# A nanobody and its variants against a KEOPS Pcc1-like subunit

The starting design is a 126-residue nanobody that sits across a strand and a helix of its target, the KEOPS complex Pcc1-like subunit from Halobacteriales.

Target sequence: MTRHATIRSTVPDPETIAEAIAPDNTDQIETAVDENEVQTTIERETTAGLRSTADDYAMNLSVAIEVAATANRHDTNERSDPTNT

Starting design: QVQLQESGGGLVQAGGSLRLSCAASGRTLILNLMGWYRQAPGKEREFVATITRGGGTNYADSVKGRFTISRDNAKNTVYLQMNSLKPEDTAVYYCAAGLFDIELEDGTIWGIFNYWGQGTQVTVSS

A model of the two together, with the target as the first chain:
Amino acid sequence: MTRHATIRSTVPDPETIAEAIAPDNTDQIETAVDENEVQTTIERETTAGLRSTADDYAMNLSVAIEVAATANRHDTNERSDPTNT
Amino acid sequence: QVQLQESGGGLVQAGGSLRLSCAASGRTLILNLMGWYRQAPGKEREFVATITRGGGTNYADSVKGRFTISRDNAKNTVYLQMNSLKPEDTAVYYCAAGLFDIELEDGTIWGIFNYWGQGTQVTVSS
Repeated sequence: MTRHATIRSTVPDPETIAEAIAPDNTDQIETAVDENEVQTTIERETTAGLRSTADDYAMNLSVAIEVAATANRHDTNERSDPTNT
Repeated sequence: QVQLQESGGGLVQAGGSLRLSCAASGRTLILNLMGWYRQAPGKEREFVATITRGGGTNYADSVKGRFTISRDNAKNTVYLQMNSLKPEDTAVYYCAAGLFDIELEDGTIWGIFNYWGQGTQVTVSS
């Protein structure tokens, strides 16, 4: 028997978020964009496995959202050289 | 950048009431979940209550019926009304905020919190 969880987040640029986390998607994880919302469905066989996968995914999602939301991402004009981190 | 500041903690007798407030500042538009956790000495931090942007709430079983979480989105403030306080409610209470919520098929909601306040002490004397 499989169990499902849905992760939802309203963000200003959901397509950028979805692309940033796409490499972490597996057959058990699907991510979609609906208007201003990133929605991810996770499927696992146990509640413990579901929570572990959801927690790991949520940490990656949190990083993506914070990076996209910071002024540094949309203000950066210097992409091609090693700059201050 | 999000900052959270708790207030309203203090000393109260068992059976009494206390209201905690948490003001959020900074990039508050990305805050989808807010909540309260607590940590008693020698114990792990434990969940107390959460509230979604739309007003959906969840509570720990130990506080259901006694605590009420509420949220004023215009003021970016979350509140915890604590009634019928018991000595076992003594803890440092932390405000928390997260970027998303997680919903199970049975309607259970939990979240991962990315931002935390510094905590406010609540002490309930017997």

Numbering is sequential along each chain and follows no antibody scheme. The binder's CDR3 loop runs beside the target strand, with Asp101, Glu103 and Glu105 pairing backbone to backbone with target Arg8, Thr6 and His4. Binder Leu99, Phe100 and Trp110 meet the helix, while CDR1 reaches both helix and strand.

Structures and outcomes here are computed, not measured: each change in binding reflects how a structure prediction model rates that mutant's interface. Every mutant carries one substitution in the template, the best design so far, and is compared with it.

## Glu103 to Lys

Binder Glu103 pairs its backbone with target Thr6. With Lys here, would the complex be more or less stable?

It is predicted to be about equally stable, and the template stays. Lys makes the same backbone hydrogen bond, which probably explains why reversing the charge matters little.

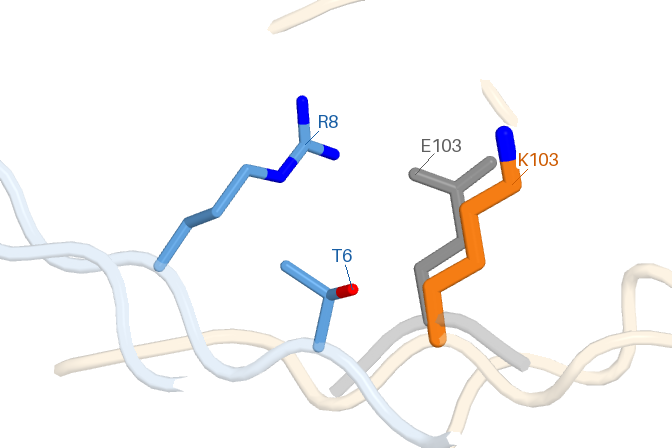
Glu103 to Lys, with the old side chain in gray, the new one in orange, and target Thr6 and Arg8 in blue. Only one of the repeated predictions is pictured each time, with dashes for its possible hydrogen bonds; the discussion ignores those that don't recur across predictions.

## Glu105 to His

Binder Glu105 rests against target His4, with backbone pairing and a further hydrogen bond. Should we expect His to leave binding intact, or change it?

Predicted binding stays intact, and the template keeps Glu. The position of the new side chain is uncertain, so its contacts offer no explanation.

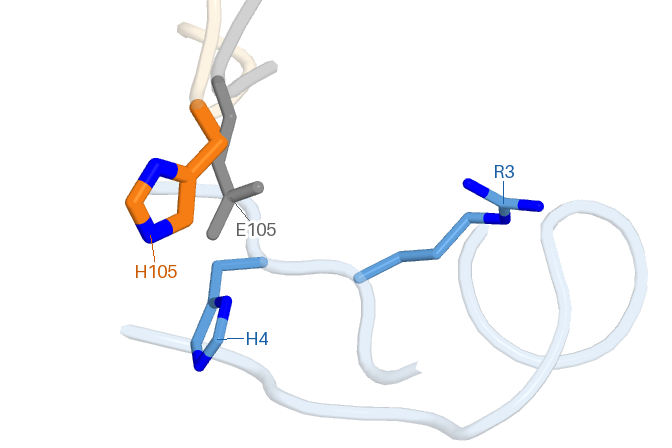
Glu105 to His, beside target Arg3 and His4.

## Phe100 to Val

Binder Phe100 lies between strand and helix, touching target Ile7, Ser9, Ala58 and Leu61. How would Val change engagement with the target?

It greatly strengthens predicted engagement, and this mutant becomes the template. Val keeps only the Ala58 and Leu61 contacts, and binder Leu99 loses a hydrogen bond to target Ser9. However, binder Ile102 now reaches target Ala54 and Ala58, and binder Leu104 reaches target Leu50. The smaller side chain may let the loop settle against the helix.

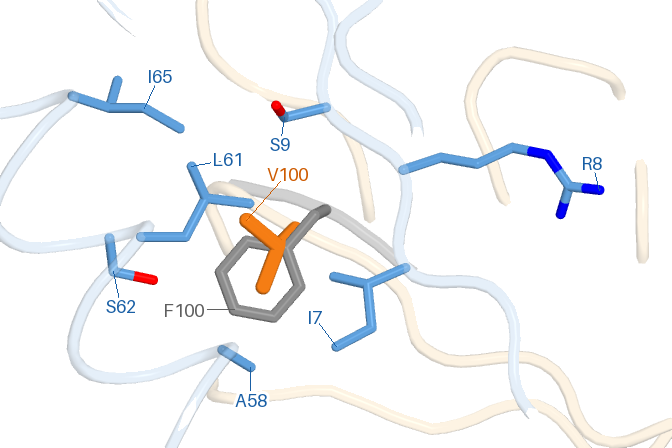
Phe100 to Val, among target Ile7, Ser9, Ala58, Leu61 and their neighbors.

## Leu29 to Asp

Leu29, in the binder's CDR1, only grazes target Thr10. Would Asp make the complex more or less stable?

Modelled stability is about the same, so Leu stays. Asp brushes target Thr10 and Pro12, probably too lightly for its chemistry to count.

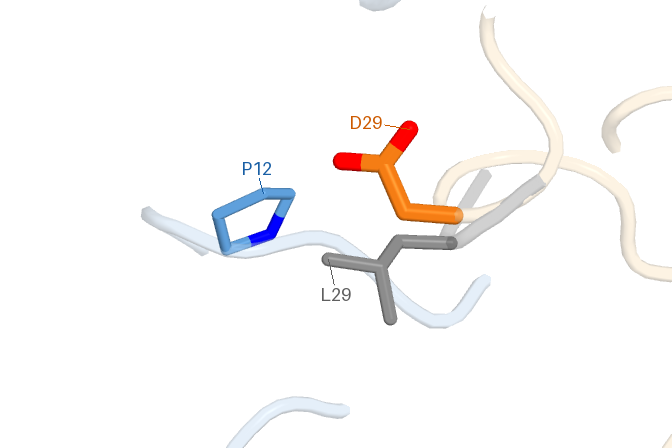
Leu29 to Asp, near target Pro12.

## Leu104 to Asp

Binder Leu104 makes nonpolar contact with target Ala5 and Leu50. Would Asp leave binding intact, or change it?

Predicted binding changes for the better, and Asp104 joins the template. Asp itself only skims target Arg3, His4 and Ala5, but its neighbors gain: binder Glu105 contacts Arg3 and pairs with the His4 backbone, while binder Asp106 forms a salt bridge with Arg3. The benefit may come from how this acidic stretch sits beside the arginine.

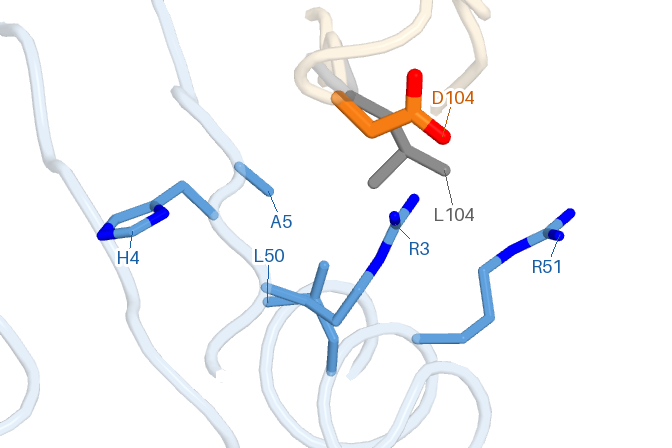
Leu104 to Asp, with target Arg3, His4, Ala5, Leu50 and Arg51.

## Asp104 to His

Binder Asp104 has just those light contacts with target Arg3, His4 and Ala5. What would His do to engagement?

It weakens computed engagement, so Asp stays. His also makes little contact, and two salt bridges disappear: binder Asp106 with target Arg3, and binder Asp101 with target Arg8. With Asp ahead of both Leu and His, this position seems to act through the surrounding loop.

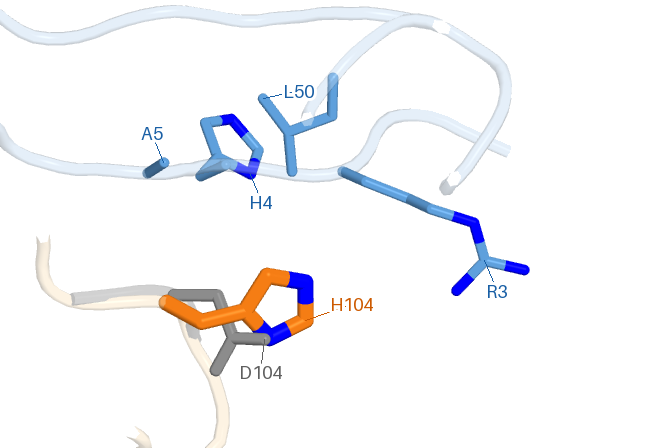
Asp104 to His, with target Arg3, His4, Ala5 and Leu50.

## Glu105 to Thr

In this template, binder Glu105 has a salt bridge with target Arg3 and hydrogen bonds to target His4. With Thr in its place, would the complex be more or less stable?

The prediction is about equal stability, and the template is unchanged. Thr rests against His4 and preserves the backbone pairing, though binder positions 105 and 106 both lose their bridges to Arg3. Those bridges therefore look dispensable, and are unlikely to explain the Asp104 gain alone.

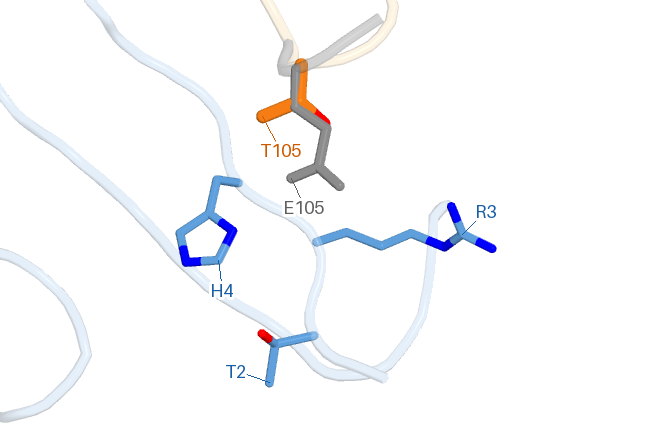
Glu105 to Thr, beside target Thr2, Arg3 and His4.

## Trp110 to Asp

Binder Trp110 lies against Arg51 on the target helix and hydrogen-bonds to target Asp55. Should we expect Asp to preserve binding, or change it?

Predicted binding changes for the worse, and Trp stays. Asp forms a salt bridge with Arg51 but gives up the ring contact and the bond to Asp55. A charge pair apparently cannot replace the broad indole surface.

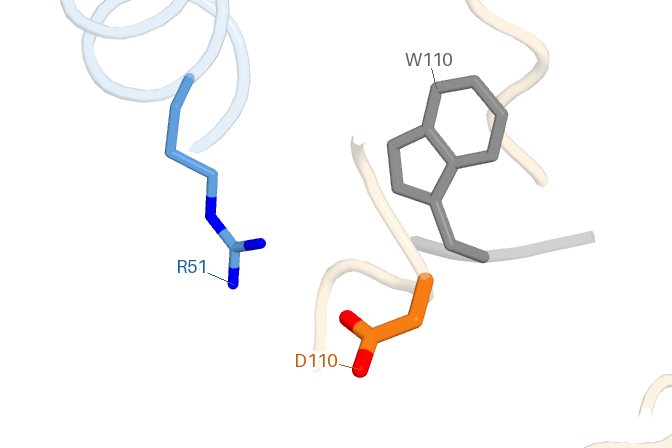
Trp110 to Asp near target Arg51, with the old binder laid onto the new pose.

## Leu99 to Pro

Binder Leu99, early in CDR3, touches target Ser62, Ile65 and Glu66. How would Pro change engagement?

It strengthens modelled engagement, and Pro99 is carried forward. Pro keeps the Ser62 and Ile65 contacts and adds none, so contacts do not explain the gain. One possibility is that its ring restricts the backbone to a shape that suits the target.

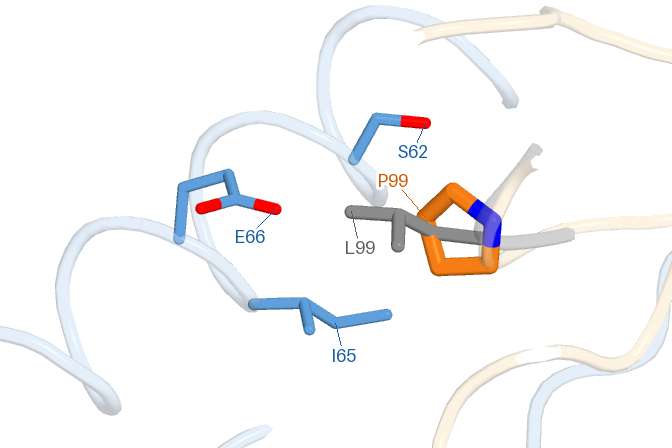
Leu99 to Pro, against target Ser62, Ile65 and Glu66.

## Trp110 to Gln

Binder Trp110 still meets target Arg51 and Asp55 in the new template. Would Gln make the complex more or less stable?

It is predicted to be far less stable, so Trp remains. Gln finds no lasting contact, and binder Arg27, Asn32 and Pro99 each lose an interaction, although some other residues gain one. Together with the Asp mutant, this suggests that the large ring anchors CDR3 to the helix.

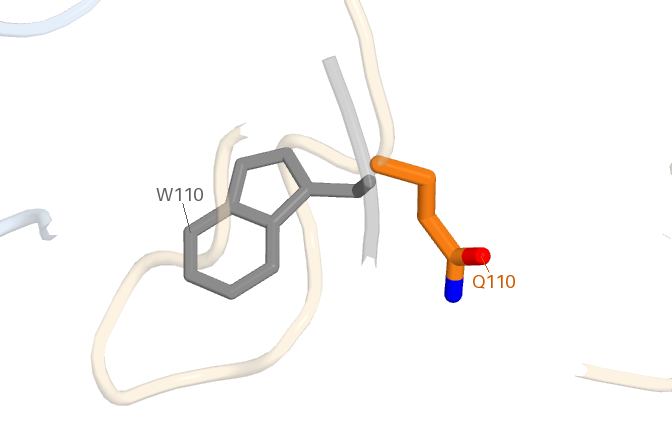
Trp110 to Gln, with the old binder laid onto the new pose and no target residue close enough to draw.

## Asn32 to Gly

Asn32, in the binder's CDR1, hydrogen-bonds to target Thr10 and the backbone of target Arg8, and touches Ser9 between them. Would Gly leave binding intact, or change it?

Expected binding worsens, and the template keeps Asn. Gly has no side chain and holds no steady contact. The likely cost is the missing amide, which can both donate and accept hydrogen bonds along the target backbone.

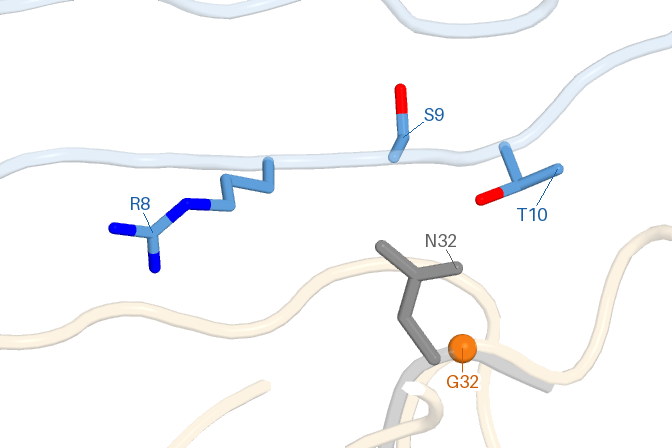
Asn32 to Gly, beside target Arg8, Ser9 and Thr10.

## Leu29 to Phe

Binder Leu29 now rests on target Pro12. How would Phe affect engagement?

Predicted engagement is essentially unchanged, and Leu stays. The ring spreads over target Thr10, Val11, Pro12 and Asn36 without a clear benefit. Since Asp is also tolerated, this position appears to contribute little.

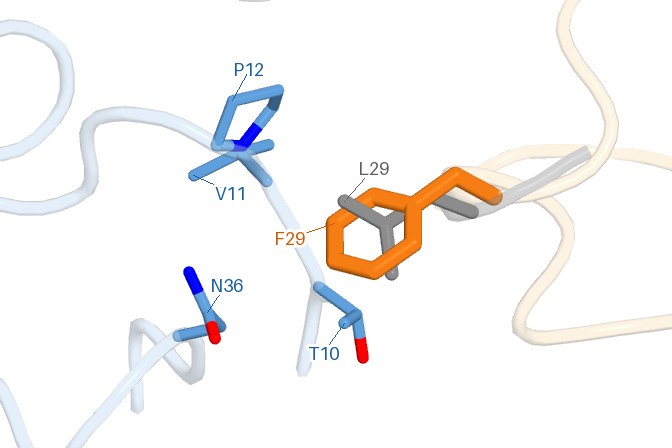
Leu29 to Phe, with target Thr10, Val11, Pro12 and Asn36.

## Asp101 to Tyr

Binder Asp101 lies against target Arg8, pairing with its backbone and forming a salt bridge with its side chain. With Tyr here, would the complex be more or less stable?

The modelled complex is less stable, so Asp stays. Tyr keeps the backbone pairing and still touches Arg8, but the salt bridge goes, as does one from binder Glu103 to the same arginine. Loss of the negative charge is the likely cause.

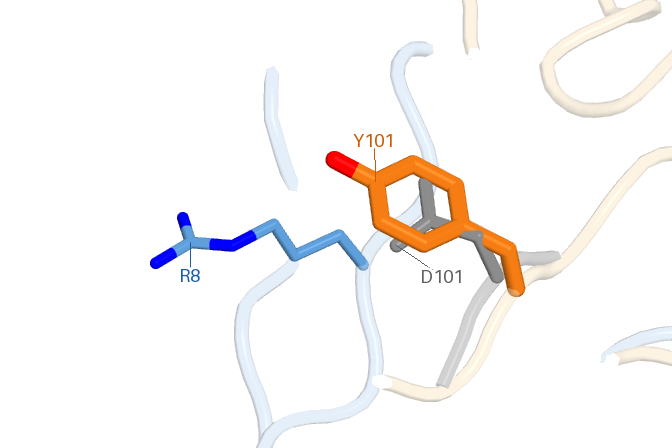
Asp101 to Tyr, beside target Arg8.

## Glu105 to Tyr

Binder Glu105 bridges to target Arg3 and hydrogen-bonds to target His4. Should we expect Tyr to leave binding intact, or change it?

It changes predicted binding for the worse, and Glu stays. Tyr keeps the backbone pairing, trades the salt bridge for a hydrogen bond to Arg3, and reaches target Thr47 and Leu50. Lost charge is an unlikely explanation, since Thr and His are tolerated in earlier templates. The larger ring may instead shift the loop unfavorably.

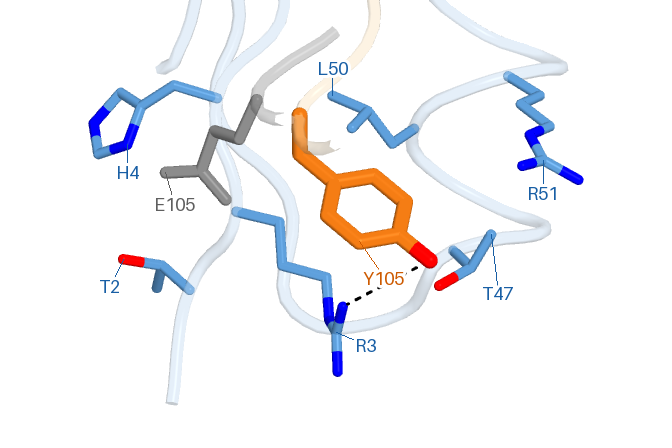
Glu105 to Tyr, among target Arg3, His4, Thr47, Leu50 and their neighbors.

## Val100 to Leu

Binder Val100 nestles against target Ala58 and Leu61. How would Leu change engagement?

It weakens predicted engagement, so Val stays. Leu keeps both contacts and adds target Ile7 and Ser62. Both Leu and Phe touch more of the target than Val yet fare worse, which suggests that this space suits a compact side chain.

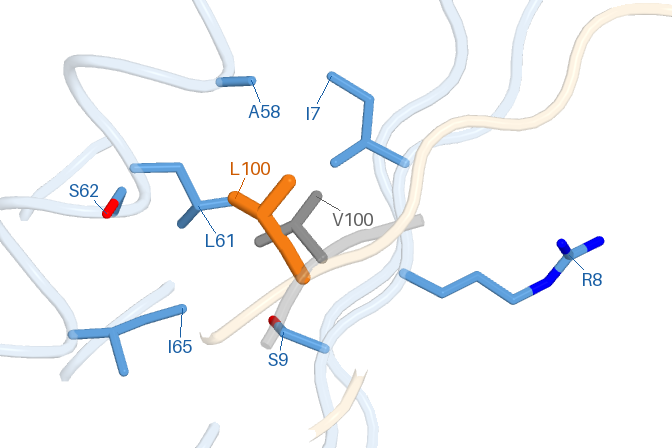
Val100 to Leu, among target Ile7, Ala58, Leu61, Ser62 and their neighbors.

## Asp101 to Gln

Binder Asp101 holds target Arg8 through both backbone and charge. Would Gln make the complex more or less stable?

Computed stability falls, and the template keeps Asp. Gln retains the backbone bond and lies along Arg8, but a neutral amide cannot form a salt bridge. Polarity alone seems insufficient.

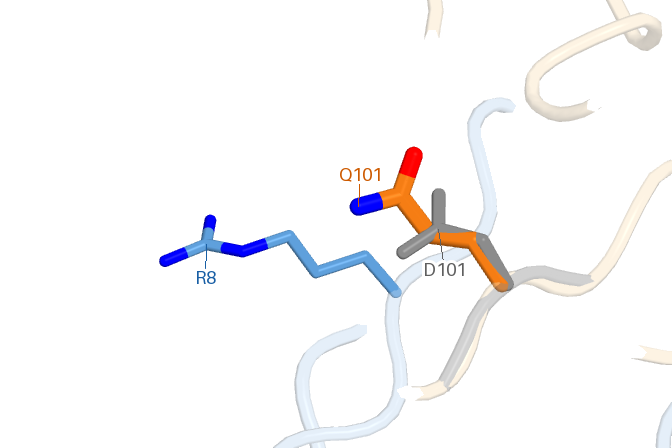
Asp101 to Gln, beside target Arg8.

## Asp101 to Thr

Thr is closer in size to binder Asp101, the salt-bridge partner of target Arg8. Would this substitution preserve binding, or change it?

Predicted binding worsens, and Asp remains. Thr keeps only the backbone bond to Arg8. Aromatic, amide and small hydroxyl side chains all fall short here, pointing to charge as the feature that matters.

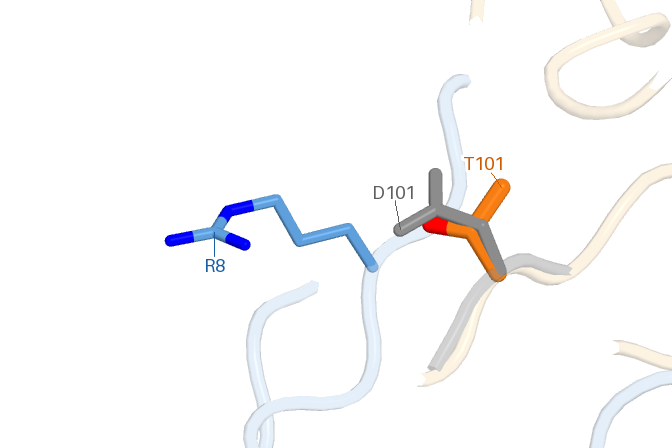
Asp101 to Thr, beside target Arg8.

## Arg53 to His

Arg53, in the binder's CDR2, makes glancing contact with target Thr10. What would His do to engagement?

It leaves modelled engagement about the same, and Arg stays. His touches Thr10 just as lightly, consistent with a position at the fringe of the interface.

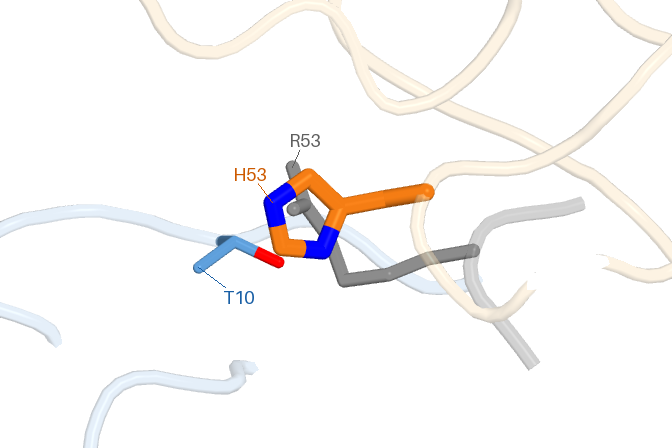
Arg53 to His, near target Thr10.

## The design with Pro99, Val100 and Asp104

The best design overall combines Phe100 to Val, Leu104 to Asp and Leu99 to Pro. Its predicted binding is far better than that of the starting design, and its interface is modelled with confidence.

Final design: QVQLQESGGGLVQAGGSLRLSCAASGRTLILNLMGWYRQAPGKEREFVATITRGGGTNYADSVKGRFTISRDNAKNTVYLQMNSLKPEDTAVYYCAAGPVDIEDEDGTIWGIFNYWGQGTQVTVSS

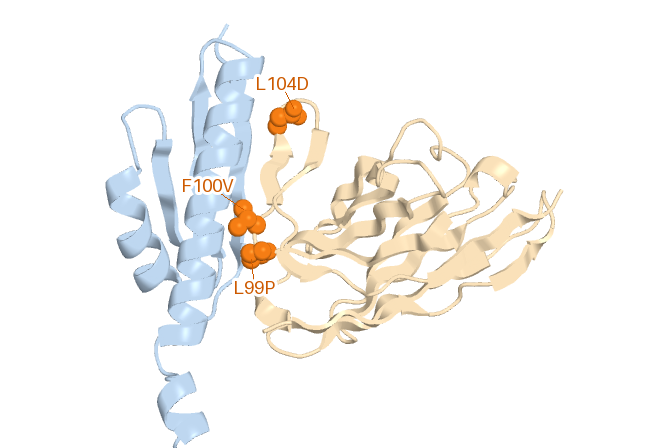
The whole final complex, with the target in pale blue, the binder in pale orange, and side chains that differ from the start as orange spheres.

## What this target wants from a binder

The predictions favor a CDR3 that pairs its backbone with the target strand while fitting nonpolar side chains against the helix. Binder positions 101, 103 and 105 supply the pairing. Of these, 101 also needs its side chain, a negatively charged Asp facing target Arg8. Binder Asn32 extends the hold on this stretch with hydrogen bonds from CDR1.

Against the helix, the favored binder residues are rigid Pro99 near target Ser62 and Ile65, compact Val100 on target Ala58 and Leu61, and broad, aromatic Trp110 at target Arg51 and Asp55. At binder position 104, Asp is preferred to Leu or His despite making little direct contact. Binder positions 29, 53 and 103 tolerate the substitutions tried, and 105 accepts Thr or His.

In the binder, the predictions argue against larger side chains at 100, neutral ones at 101, Tyr at 105, Gly at 32, and smaller polar replacements for Trp110. They also caution against choosing a side chain simply because it touches more of the target, since the fit of the whole loop appears to matter more.